# Nanobody substitutions against 4a-hydroxytetrahydrobiopterin dehydratase

The surface covered by this nanobody consists of one face of a helix and the edge of a neighbouring strand. It belongs to 4a-hydroxytetrahydrobiopterin dehydratase from *Thermogymnomonas acidicola*. All structures and outcomes here are model predictions, untested by experiment.

Target sequence: MRNVDLPGRDWVLVPERIRREFRFSSYEKAREFATRIAELAQKEGHHPDITLSYGRVTVELTTHDEMSVTEKDTGMARKIEELFRNMQQ

Starting nanobody: QVQLQESGGGLVQPGGSLRLSCAASGDIASIKYNGWYRQSPGKQRELVATIFSGGSIIHVYSVKGRFTISRENAKNAWYLQMNSLKPEDTGVYYCHALTSGGRESWGQGTQVTVSS

Predicted structure:
């Protein structure tokens, strides 16, 4: 297991990946956030697993060819957190 | 502008499978992402899955692991493979496209009925 610096307390380290649930007041806001994450992933070339529920977006990150969490994952997680904060304003 | 036409809907028993197809024509190069939405009786239209031009996929939780969105660029077509169907999946399924200019296009819808 690699020593991983998680982006914050809301990210959970699970076997081979990190995961966070983001909560929203409406389905529309959650859908917009999920869409923006997908767009960011295309720009960065690193694709999280994105699951949309009513008022929630669950994001999971892993580096598949290493079957572990790497700086690609934690770096992407930080960018997603920034995106989330910007949408709260 | 982009025109979309769905096919593949029908009546199926619980646990069954269907494959929906969406054919696109017109300004195909402008499409930023494609999606499938569904509308159950008395409910608002809801997202099922989205596939972006670069390959990113979003699934809603209720279909994760059961439905797979895919694309076939040579045919300008997108697909929704629906496995392990449940009565709650019953509804009209619409193909959707968003273009780089922000314009949305919708198909006319295809009925999916899951009934024992």
């Amino acid at each position: 297991m690699r020593n991983v610096d998680l982006p914050g307390r809301d990210w959970v380290l699970v076997p081979e990946r990190i995961r966070r649930e983001f909560r929203f007041s409406s389905y529309e806001k959650a859908r917009e956030f999920a869409t923006r994450i997908a767009e960011l992933a295309q720009k960065e070339g690193h694709h999280p697993d994105i699951t949309l529920s009513y008022g929630r977006v669950t994001v999971e990150l892993t580096t598949h060819d290493e079957m572990s969490v790497t700086e690609k994952d934690t770096g992407m997680a930080r960018k997603i957190e920034e995106l989330f904060r910007n949408m709260q304003q | 502008q982009v025109q979309l036409q769905e096919s593949g809907g029908g009546l199926v028993q619980p646990g069954g499978s269907l494959r929906l197809s969406c054919a696109a024509s017109g300004d195909i190069a402008s499409i930023k992402y494609n999606g499938w939405y569904r509308q159950s009786p008395g409910k608002q239209r809801e997202l099922v899955a989205t596939i972006f031009s670069g390959g990113s996929i979003i699934h809603v939780y209720s279909v994760k692991g059961r439905f797979t969105i895919s694309r076939e660029n040579a045919k300008n077509a997108w697909y929704l493979q629906m496995n392990s169907l449940k009565p709650e999946d019953t509804g009209v399924y619409y193909c959707h496209a968003l273009t780089s200019g922000g314009r949305e296009s919708w198909g006319q819808g295809t009925q999916v009925t899951v009934s024992s």

Numbering is sequential along each chain, without an antibody scheme. The binder's CDR2 loop lies against target Ala34, Thr35, Ala38 and Gln42 on the helix, and its backbone pairs with the strand at target Leu52. Each step is compared with the parent sequence, the best design up to that point.

## Step 1: F52Y+G54N

In the binder's CDR2, Phe52 rests against target Thr35, Ala38 and Gln42, while Gly54 makes a backbone hydrogen bond to Gln42. Against the target, F52Y+G54N is predicted to make for a far worse binder. The variant cannot be placed reliably. Either the added hydroxyl or the loss of glycine's flexibility could be responsible.

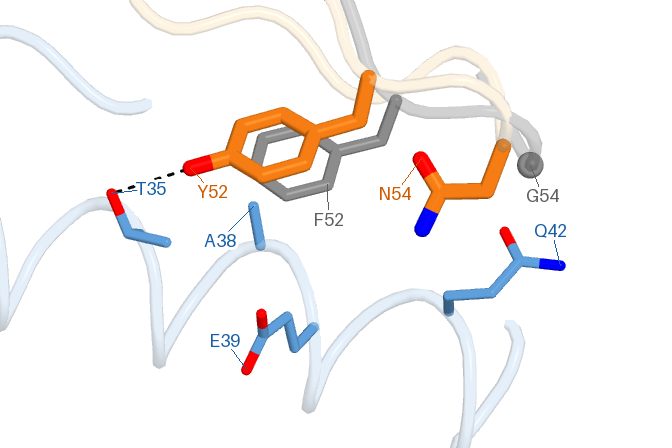
F52Y+G54N beside target Thr35, Ala38, Glu39 and Gln42, with old side chains gray, new ones orange and target residues blue. Throughout, dashed lines are the polar contacts of just the one model drawn; a bond that most other predictions lack is treated as absent in the text.

## Step 2: N34L

Binder Asn34, in CDR1, has no lasting contact with the target. Predicted binding after N34L is improved. Leucine makes no lasting contact either, so the benefit may be indirect, perhaps from better packing within the nanobody. N34L joins the parent sequence.

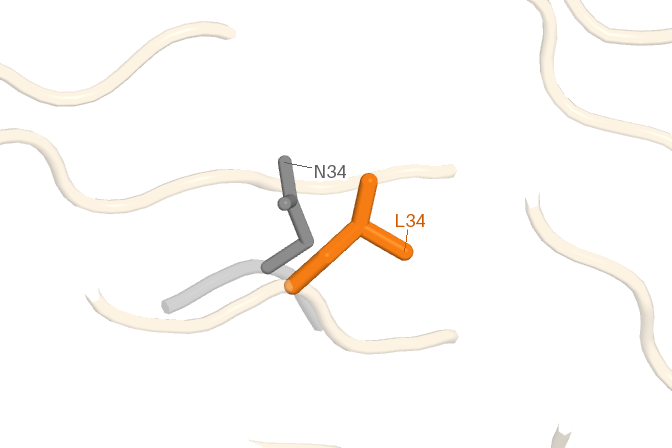
N34L, with no target residue near enough to be drawn.

## Step 3: I58Y

Binder Ile58, in CDR2, sits between helix and strand, against target Ala34, Ala38 and Ile50. Variant I58Y is predicted to be strongly affinity-lowering. No dependable binding mode emerges, possibly because a long, rigid ring fits poorly among these small and aliphatic side chains.

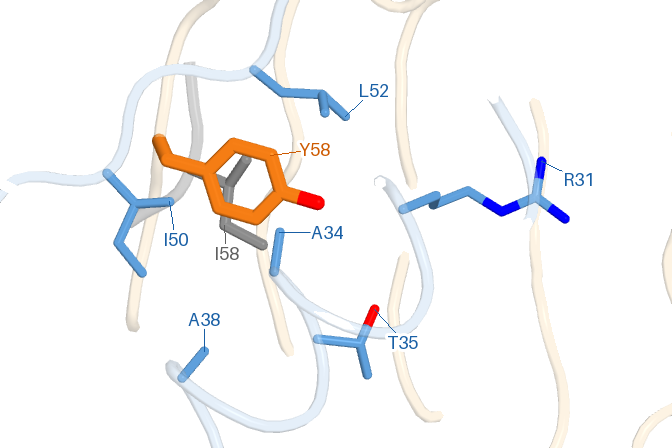
I58Y with target Arg31, Ala34, Thr35, Ala38, Ile50 and Leu52.

## Step 4: I31V+S56V

Binder Ile31, in CDR1, makes no persistent target contact. Ser56, in CDR2, touches target Ala38 and hydrogen-bonds to its backbone and to target His47. As a variant of the parent sequence, I31V+S56V is a far stronger binder in the model.

Val31 still lacks a persistent contact, while Val56 nestles against target Ala38, Gln42 and His47. Binder Gly55 gains a backbone hydrogen bond to Gln42, and framework Leu47 and Val60 lose their contacts with target Arg31 and Leu52, respectively. Close nonpolar packing plausibly outweighs serine's hydrogen bonds, though neither substitution is tried alone. Both are carried forward.

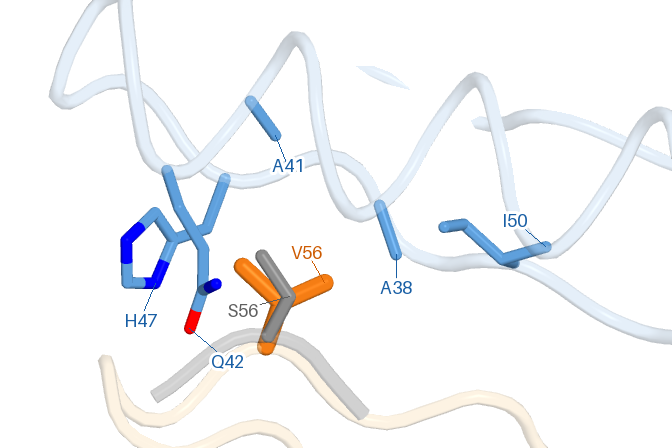
S56V with target Ala38, Ala41, Gln42, His47 and Ile50.

## Step 5: Y33G

Binder Tyr33, in CDR1, only grazes target Thr35. Y33G is expected to make for a far worse binder. Glycine has no stable target contact. The Gly55 hydrogen bond disappears, as does packing of binder Ile58 against target Ala38 and binder Lys64 against target Thr51, while binder Leu47 finds target Tyr27 and Leu52. Such scattered changes suggest that tyrosine helps position the binding loops.

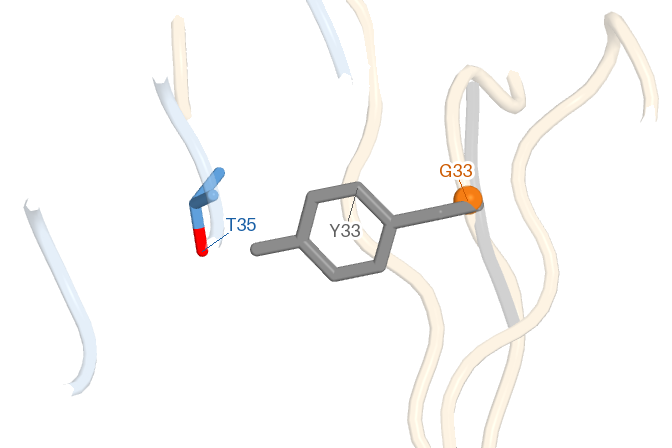
Y33G beside target Thr35.

## Step 6: I58Y

This substitution returns in a parent sequence that now carries Val31 and Val56, with binder Ile58 still against target Ala34, Ala38 and Ile50. Modelled binding after I58Y is greatly reduced. Again the complex is uncertain, so the apparent mismatch holds in both backgrounds.

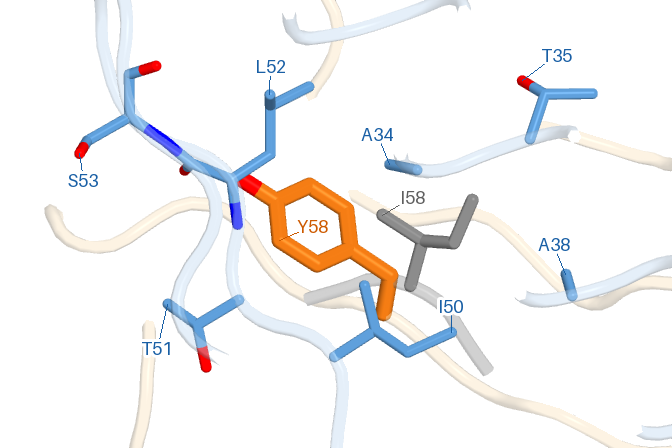
I58Y laid onto the earlier design's pose, with target Ala34, Thr35, Ala38 and Ile50 to Ser53.

## Step 7: V56H+H59D

Binder Val56 contacts target Ala38, Gln42 and His47, and binder His59 pairs backbone to backbone with target Ile50 and Leu52. Variant V56H+H59D is computed to be strongly affinity-lowering. It finds no convincing placement. Histidine may crowd valine's site, and aspartate, a poor strand former, may weaken the pairing.

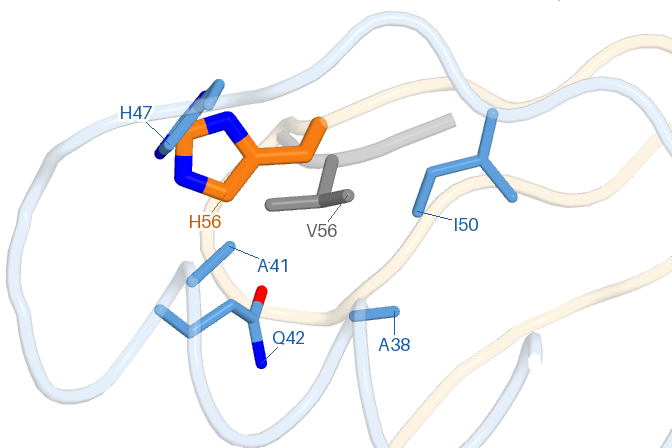
V56H laid onto the earlier design's pose, with target Ala38, Ala41, Gln42, His47 and Ile50.

## Step 8: S53L

Binder Ser53, in CDR2, brushes target Gln42. Relative to the parent sequence, S53L is a weaker predicted binder. Leucine makes the same faint contact, but the hydrogen bond from binder Gly55 to Gln42 is lost. The larger side chain may distort the turn without adding useful packing.

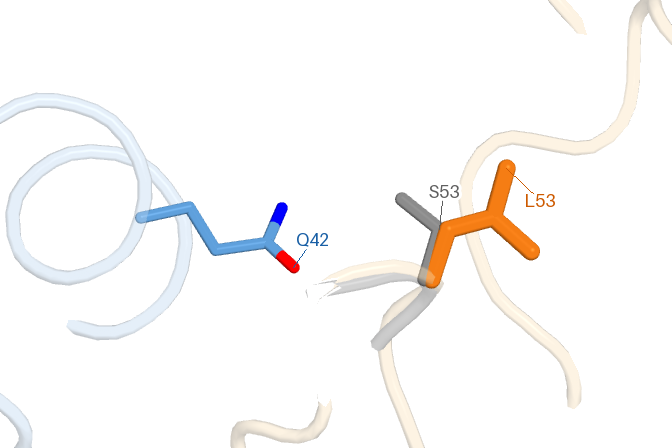
S53L beside target Gln42.

## Step 9: V56G+H59F

Binder Val56 lies against target Ala38, Gln42 and His47, while binder His59 bonds to the strand backbone. V56G+H59F makes for a far worse binder, by prediction. Phe59 preserves the pairing, but Gly56 only skims target His47. Binder Phe52 and Gly55 lose Gln42, and binder Ile58 loses Ala38. Removing valine probably loosens the hold on the helix, although H59F may contribute.

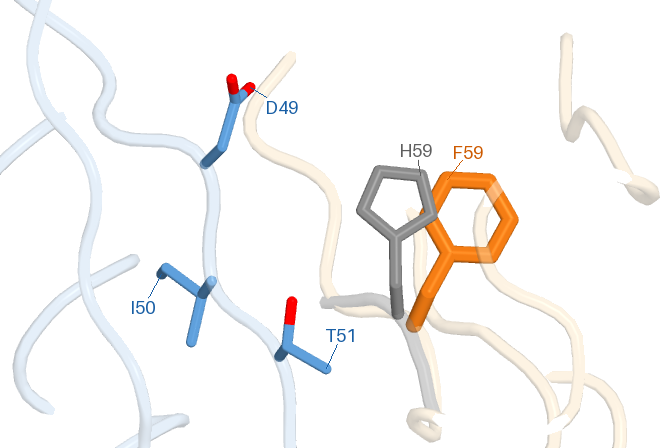
H59F with target Asp49, Ile50 and Thr51.

## Step 10: V56L+I58R

Binder Val56 and Ile58 share target Ala38, with valine also reaching Gln42 and His47, and isoleucine Ala34 and Ile50. Expected binding after V56L+I58R is greatly reduced. The model settles on no reliable complex. Both side chains grow, and arginine brings charge to a nonpolar patch, so either could be at fault.

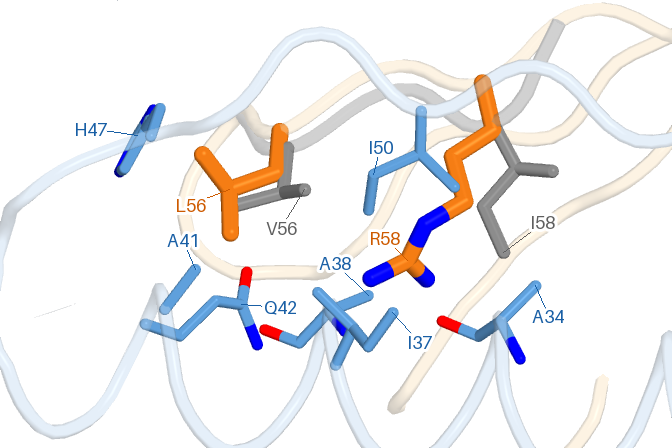
V56L+I58R laid onto the earlier design's pose, with target Ala34, Ile37, Ala38, Ala41, Gln42, His47 and Ile50.

## Step 11: I58H

Binder Ile58 covers target Ala34, Ala38 and Ile50. Variant I58H is modelled as strongly affinity-lowering, and its position on the target is unresolved. Histidine is smaller than tyrosine, which suggests that a flat, polar ring is a poor match here even with less bulk.

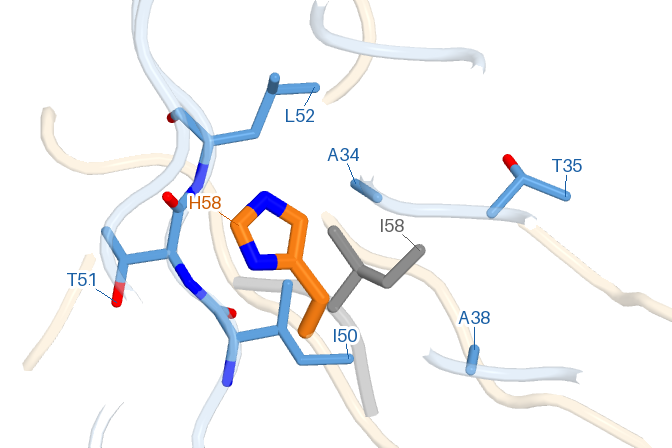
I58H laid onto the earlier design's pose, with target Ala34, Thr35, Ala38 and Ile50 to Leu52.

## Step 12: Y33E

Binder Tyr33 makes only glancing contact with target Thr35. As a variant of the parent sequence, Y33E is computed to bind more weakly. Glutamate brushes target Arg31 and Thr35 without forming a salt bridge. Binder Leu47 regains Arg31, while binder Ile58 loses Ala38. The loss is milder than with glycine, perhaps because glutamate preserves some of tyrosine's support.

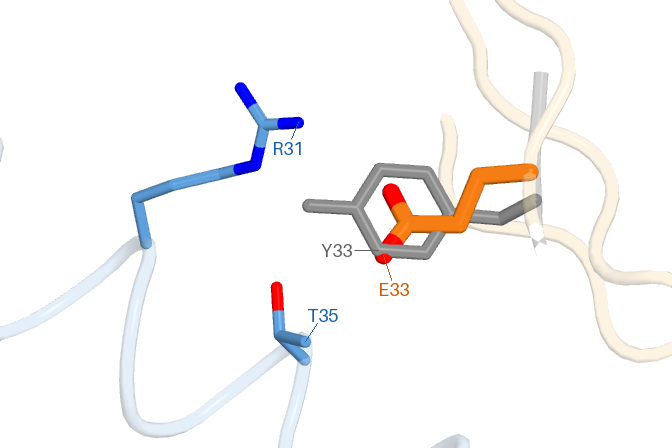
Y33E with target Arg31 and Thr35.

## Step 13: V56H

Binder Val56, set against target Ala38, Gln42 and His47, now changes alone. V56H is predicted to make for a far worse binder, with no trustworthy placement. Histidine is therefore enough to produce a loss like that in step 7, probably because the site is too shallow for a ring.

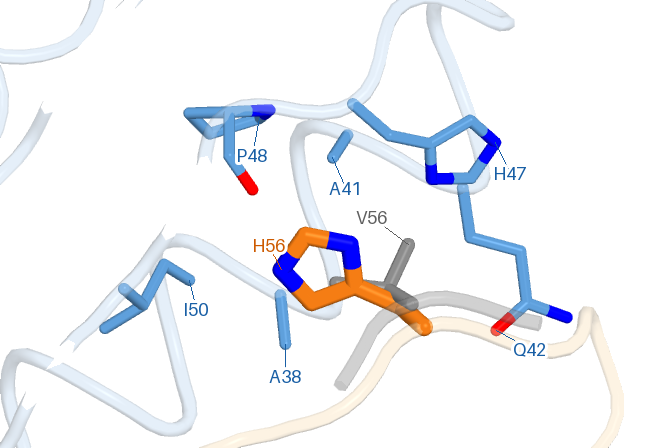
V56H with target Ala38, Ala41, Gln42, His47, Pro48 and Ile50.

## Step 14: F52W+H59F

Binder Phe52 spans target Thr35, Ala38 and Gln42, and binder His59 pairs with target Ile50 and Leu52. Computed binding after F52W+H59F is greatly reduced.

The pairing survives, and tryptophan adds target Glu39 to phenylalanine's contacts. Binder Leu47 hydrogen-bonds to target Tyr27, and binder Lys64 forms a salt bridge with target Glu60. However, binder Gly55 loses Gln42 and Ile58 loses Ala38. The larger ring may lever CDR2 off the helix, but H59F accompanies these same losses in step 9 and could be the cause.

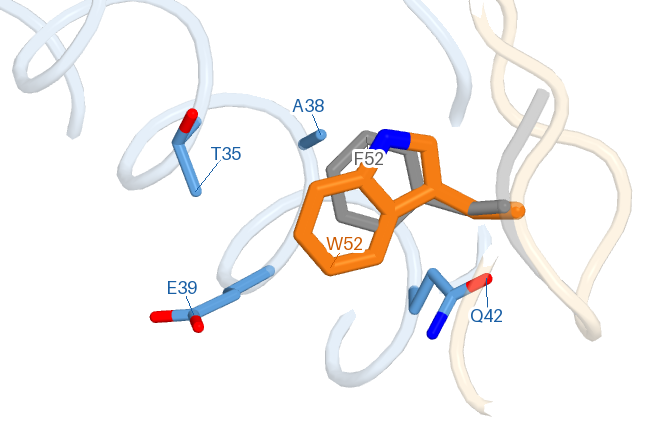
F52W with target Thr35, Ala38, Glu39 and Gln42.

## Step 15: F52A

The ring of binder Phe52 lies across target Thr35, Ala38 and Gln42. Variant F52A is expected to be strongly affinity-lowering. No well-defined complex remains, presumably because a methyl group cannot cover the same stretch of helix.

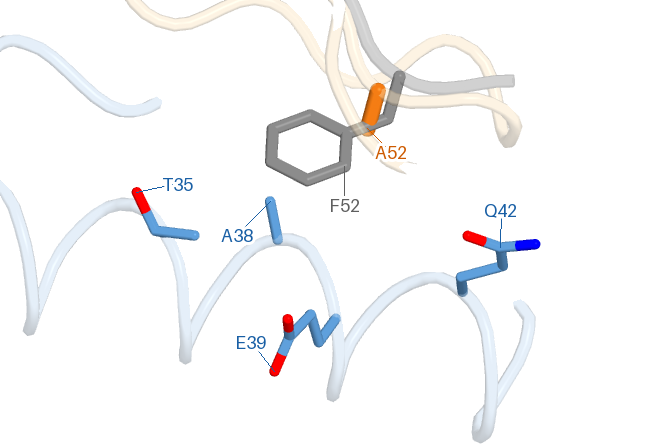
F52A with target Thr35, Ala38, Glu39 and Gln42.

## Step 16: Y33F+I58R

Binder Tyr33 grazes target Thr35, and binder Ile58 contacts target Ala34, Ala38 and Ile50. Compared with the parent sequence, Y33F+I58R is a far weaker predicted binder, and cannot be positioned with confidence. Arginine, shared with step 10, is the likelier cause, but the effect of removing tyrosine's hydroxyl is not isolated.

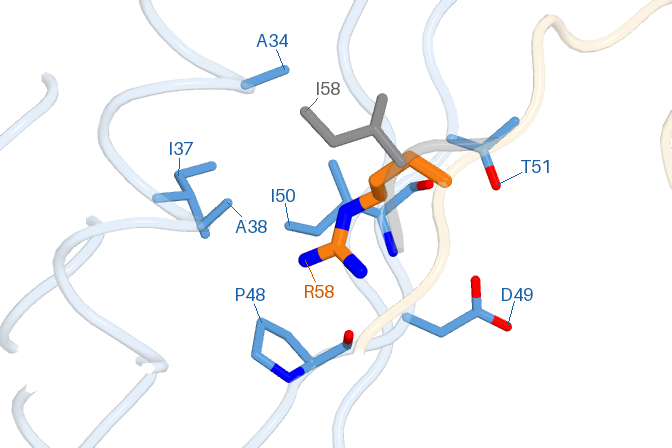
I58R laid onto the earlier design's pose, with target Ala34, Ile37, Ala38 and Pro48 to Thr51.

## Step 17: F52S

Binder Phe52 presses against target Thr35, Ala38 and Gln42. In the model, F52S makes for a far worse binder whose placement is unclear. As with alanine, the likely reason is lost coverage, which serine's hydroxyl does not appear to offset.

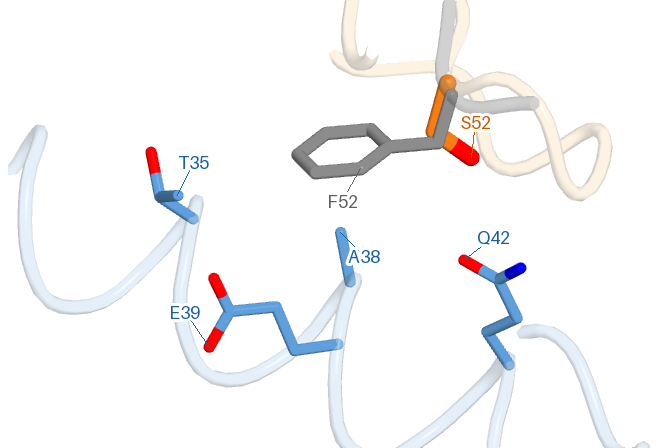
F52S with target Thr35, Ala38, Glu39 and Gln42.

## Step 18: F52Y+I57L

In the binder's CDR2, Phe52 meets target Thr35, Ala38 and Gln42, and Ile57 lightly touches target Ile50. Predicted binding after F52Y+I57L is greatly reduced. Both new residues keep those contacts and binder Leu47 regains target Arg31, but the Gly55 hydrogen bond is lost. These small shifts hardly explain so large a drop. F52Y, shared with step 1, is suspect but never tried alone.

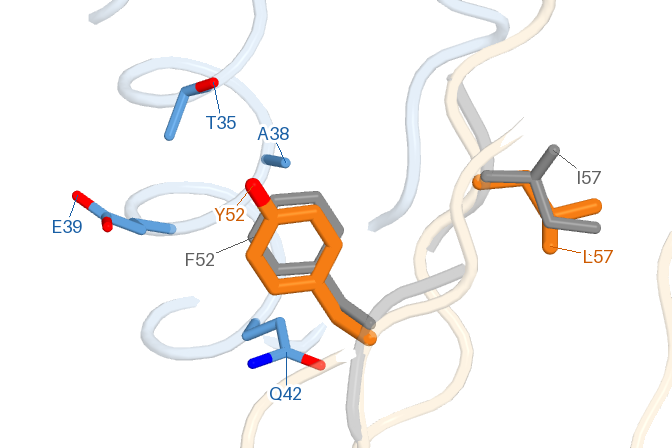
F52Y+I57L with target Thr35, Ala38, Glu39 and Gln42.

## Step 19: S53I+I58V

Binder Ser53 skims target Gln42, while binder Ile58 rests on target Ala34, Ala38 and Ile50. Variant S53I+I58V is predicted to be strongly affinity-lowering and has no reliable binding mode. Isoleucine may disturb the turn, as leucine seems to, and valine may underfill the patch. Their effects cannot be separated.

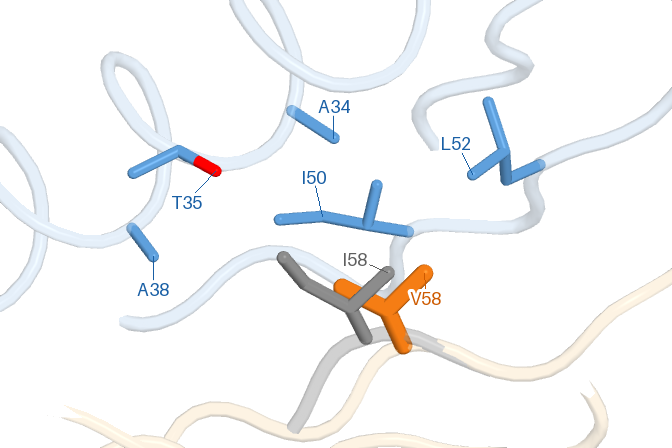
I58V with target Ala34, Thr35, Ala38, Ile50 and Leu52.

## The resulting design

The best design, from step 4, carries I31V+N34L+S56V. It is predicted to bind far better than the starting nanobody, with moderate confidence in the modelled interface.

Final nanobody: QVQLQESGGGLVQPGGSLRLSCAASGDIASVKYLGWYRQSPGKQRELVATIFSGGVIIHVYSVKGRFTISRENAKNAWYLQMNSLKPEDTGVYYCHALTSGGRESWGQGTQVTVSS

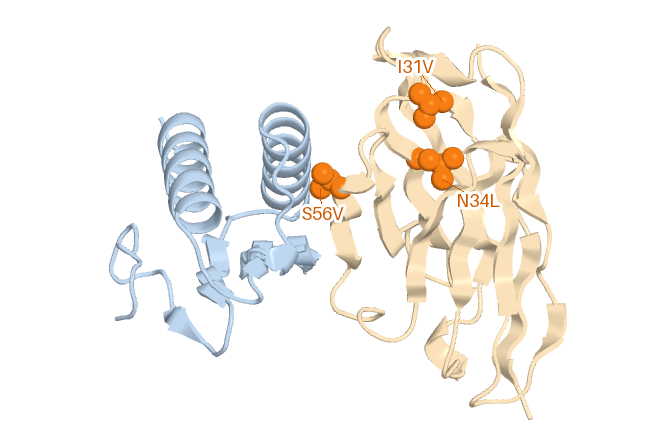
The final complex, with the target pale blue, the binder pale orange and side chains that differ from the start as orange spheres.

## What this target wants from a binder

The predictions favor three closely fitted nonpolar side chains in the binder's CDR2: Phe52 across target Thr35, Ala38 and Gln42; Val56 against target Ala38, Gln42 and His47; and Ile58 on target Ala34, Ala38 and Ile50.

Backbone hydrogen bonds surround this core. Binder Gly54 and Gly55 reach target Gln42, binder His59 pairs with target Ile50 and Leu52, and binder Tyr61 pairs with Leu52. Binder Lys32 and Lys64 add salt bridges to target Glu39 and Asp49, and binder Tyr37 hydrogen-bonds to target Arg31, though none of these three is varied. Despite little direct contact, binder Tyr33, Leu34 and Ser53 are also favored, probably as structural support.

On the binder, the predictions argue against small residues at 52, histidine at 56, polar rings at 58, glycine or glutamate at 33, and leucine at 53. Arginine at 58 and larger rings at 52 also fare badly, but only in combinations. Overall, they favor keeping CDR2 seated against the helix over collecting extra contacts around the rim.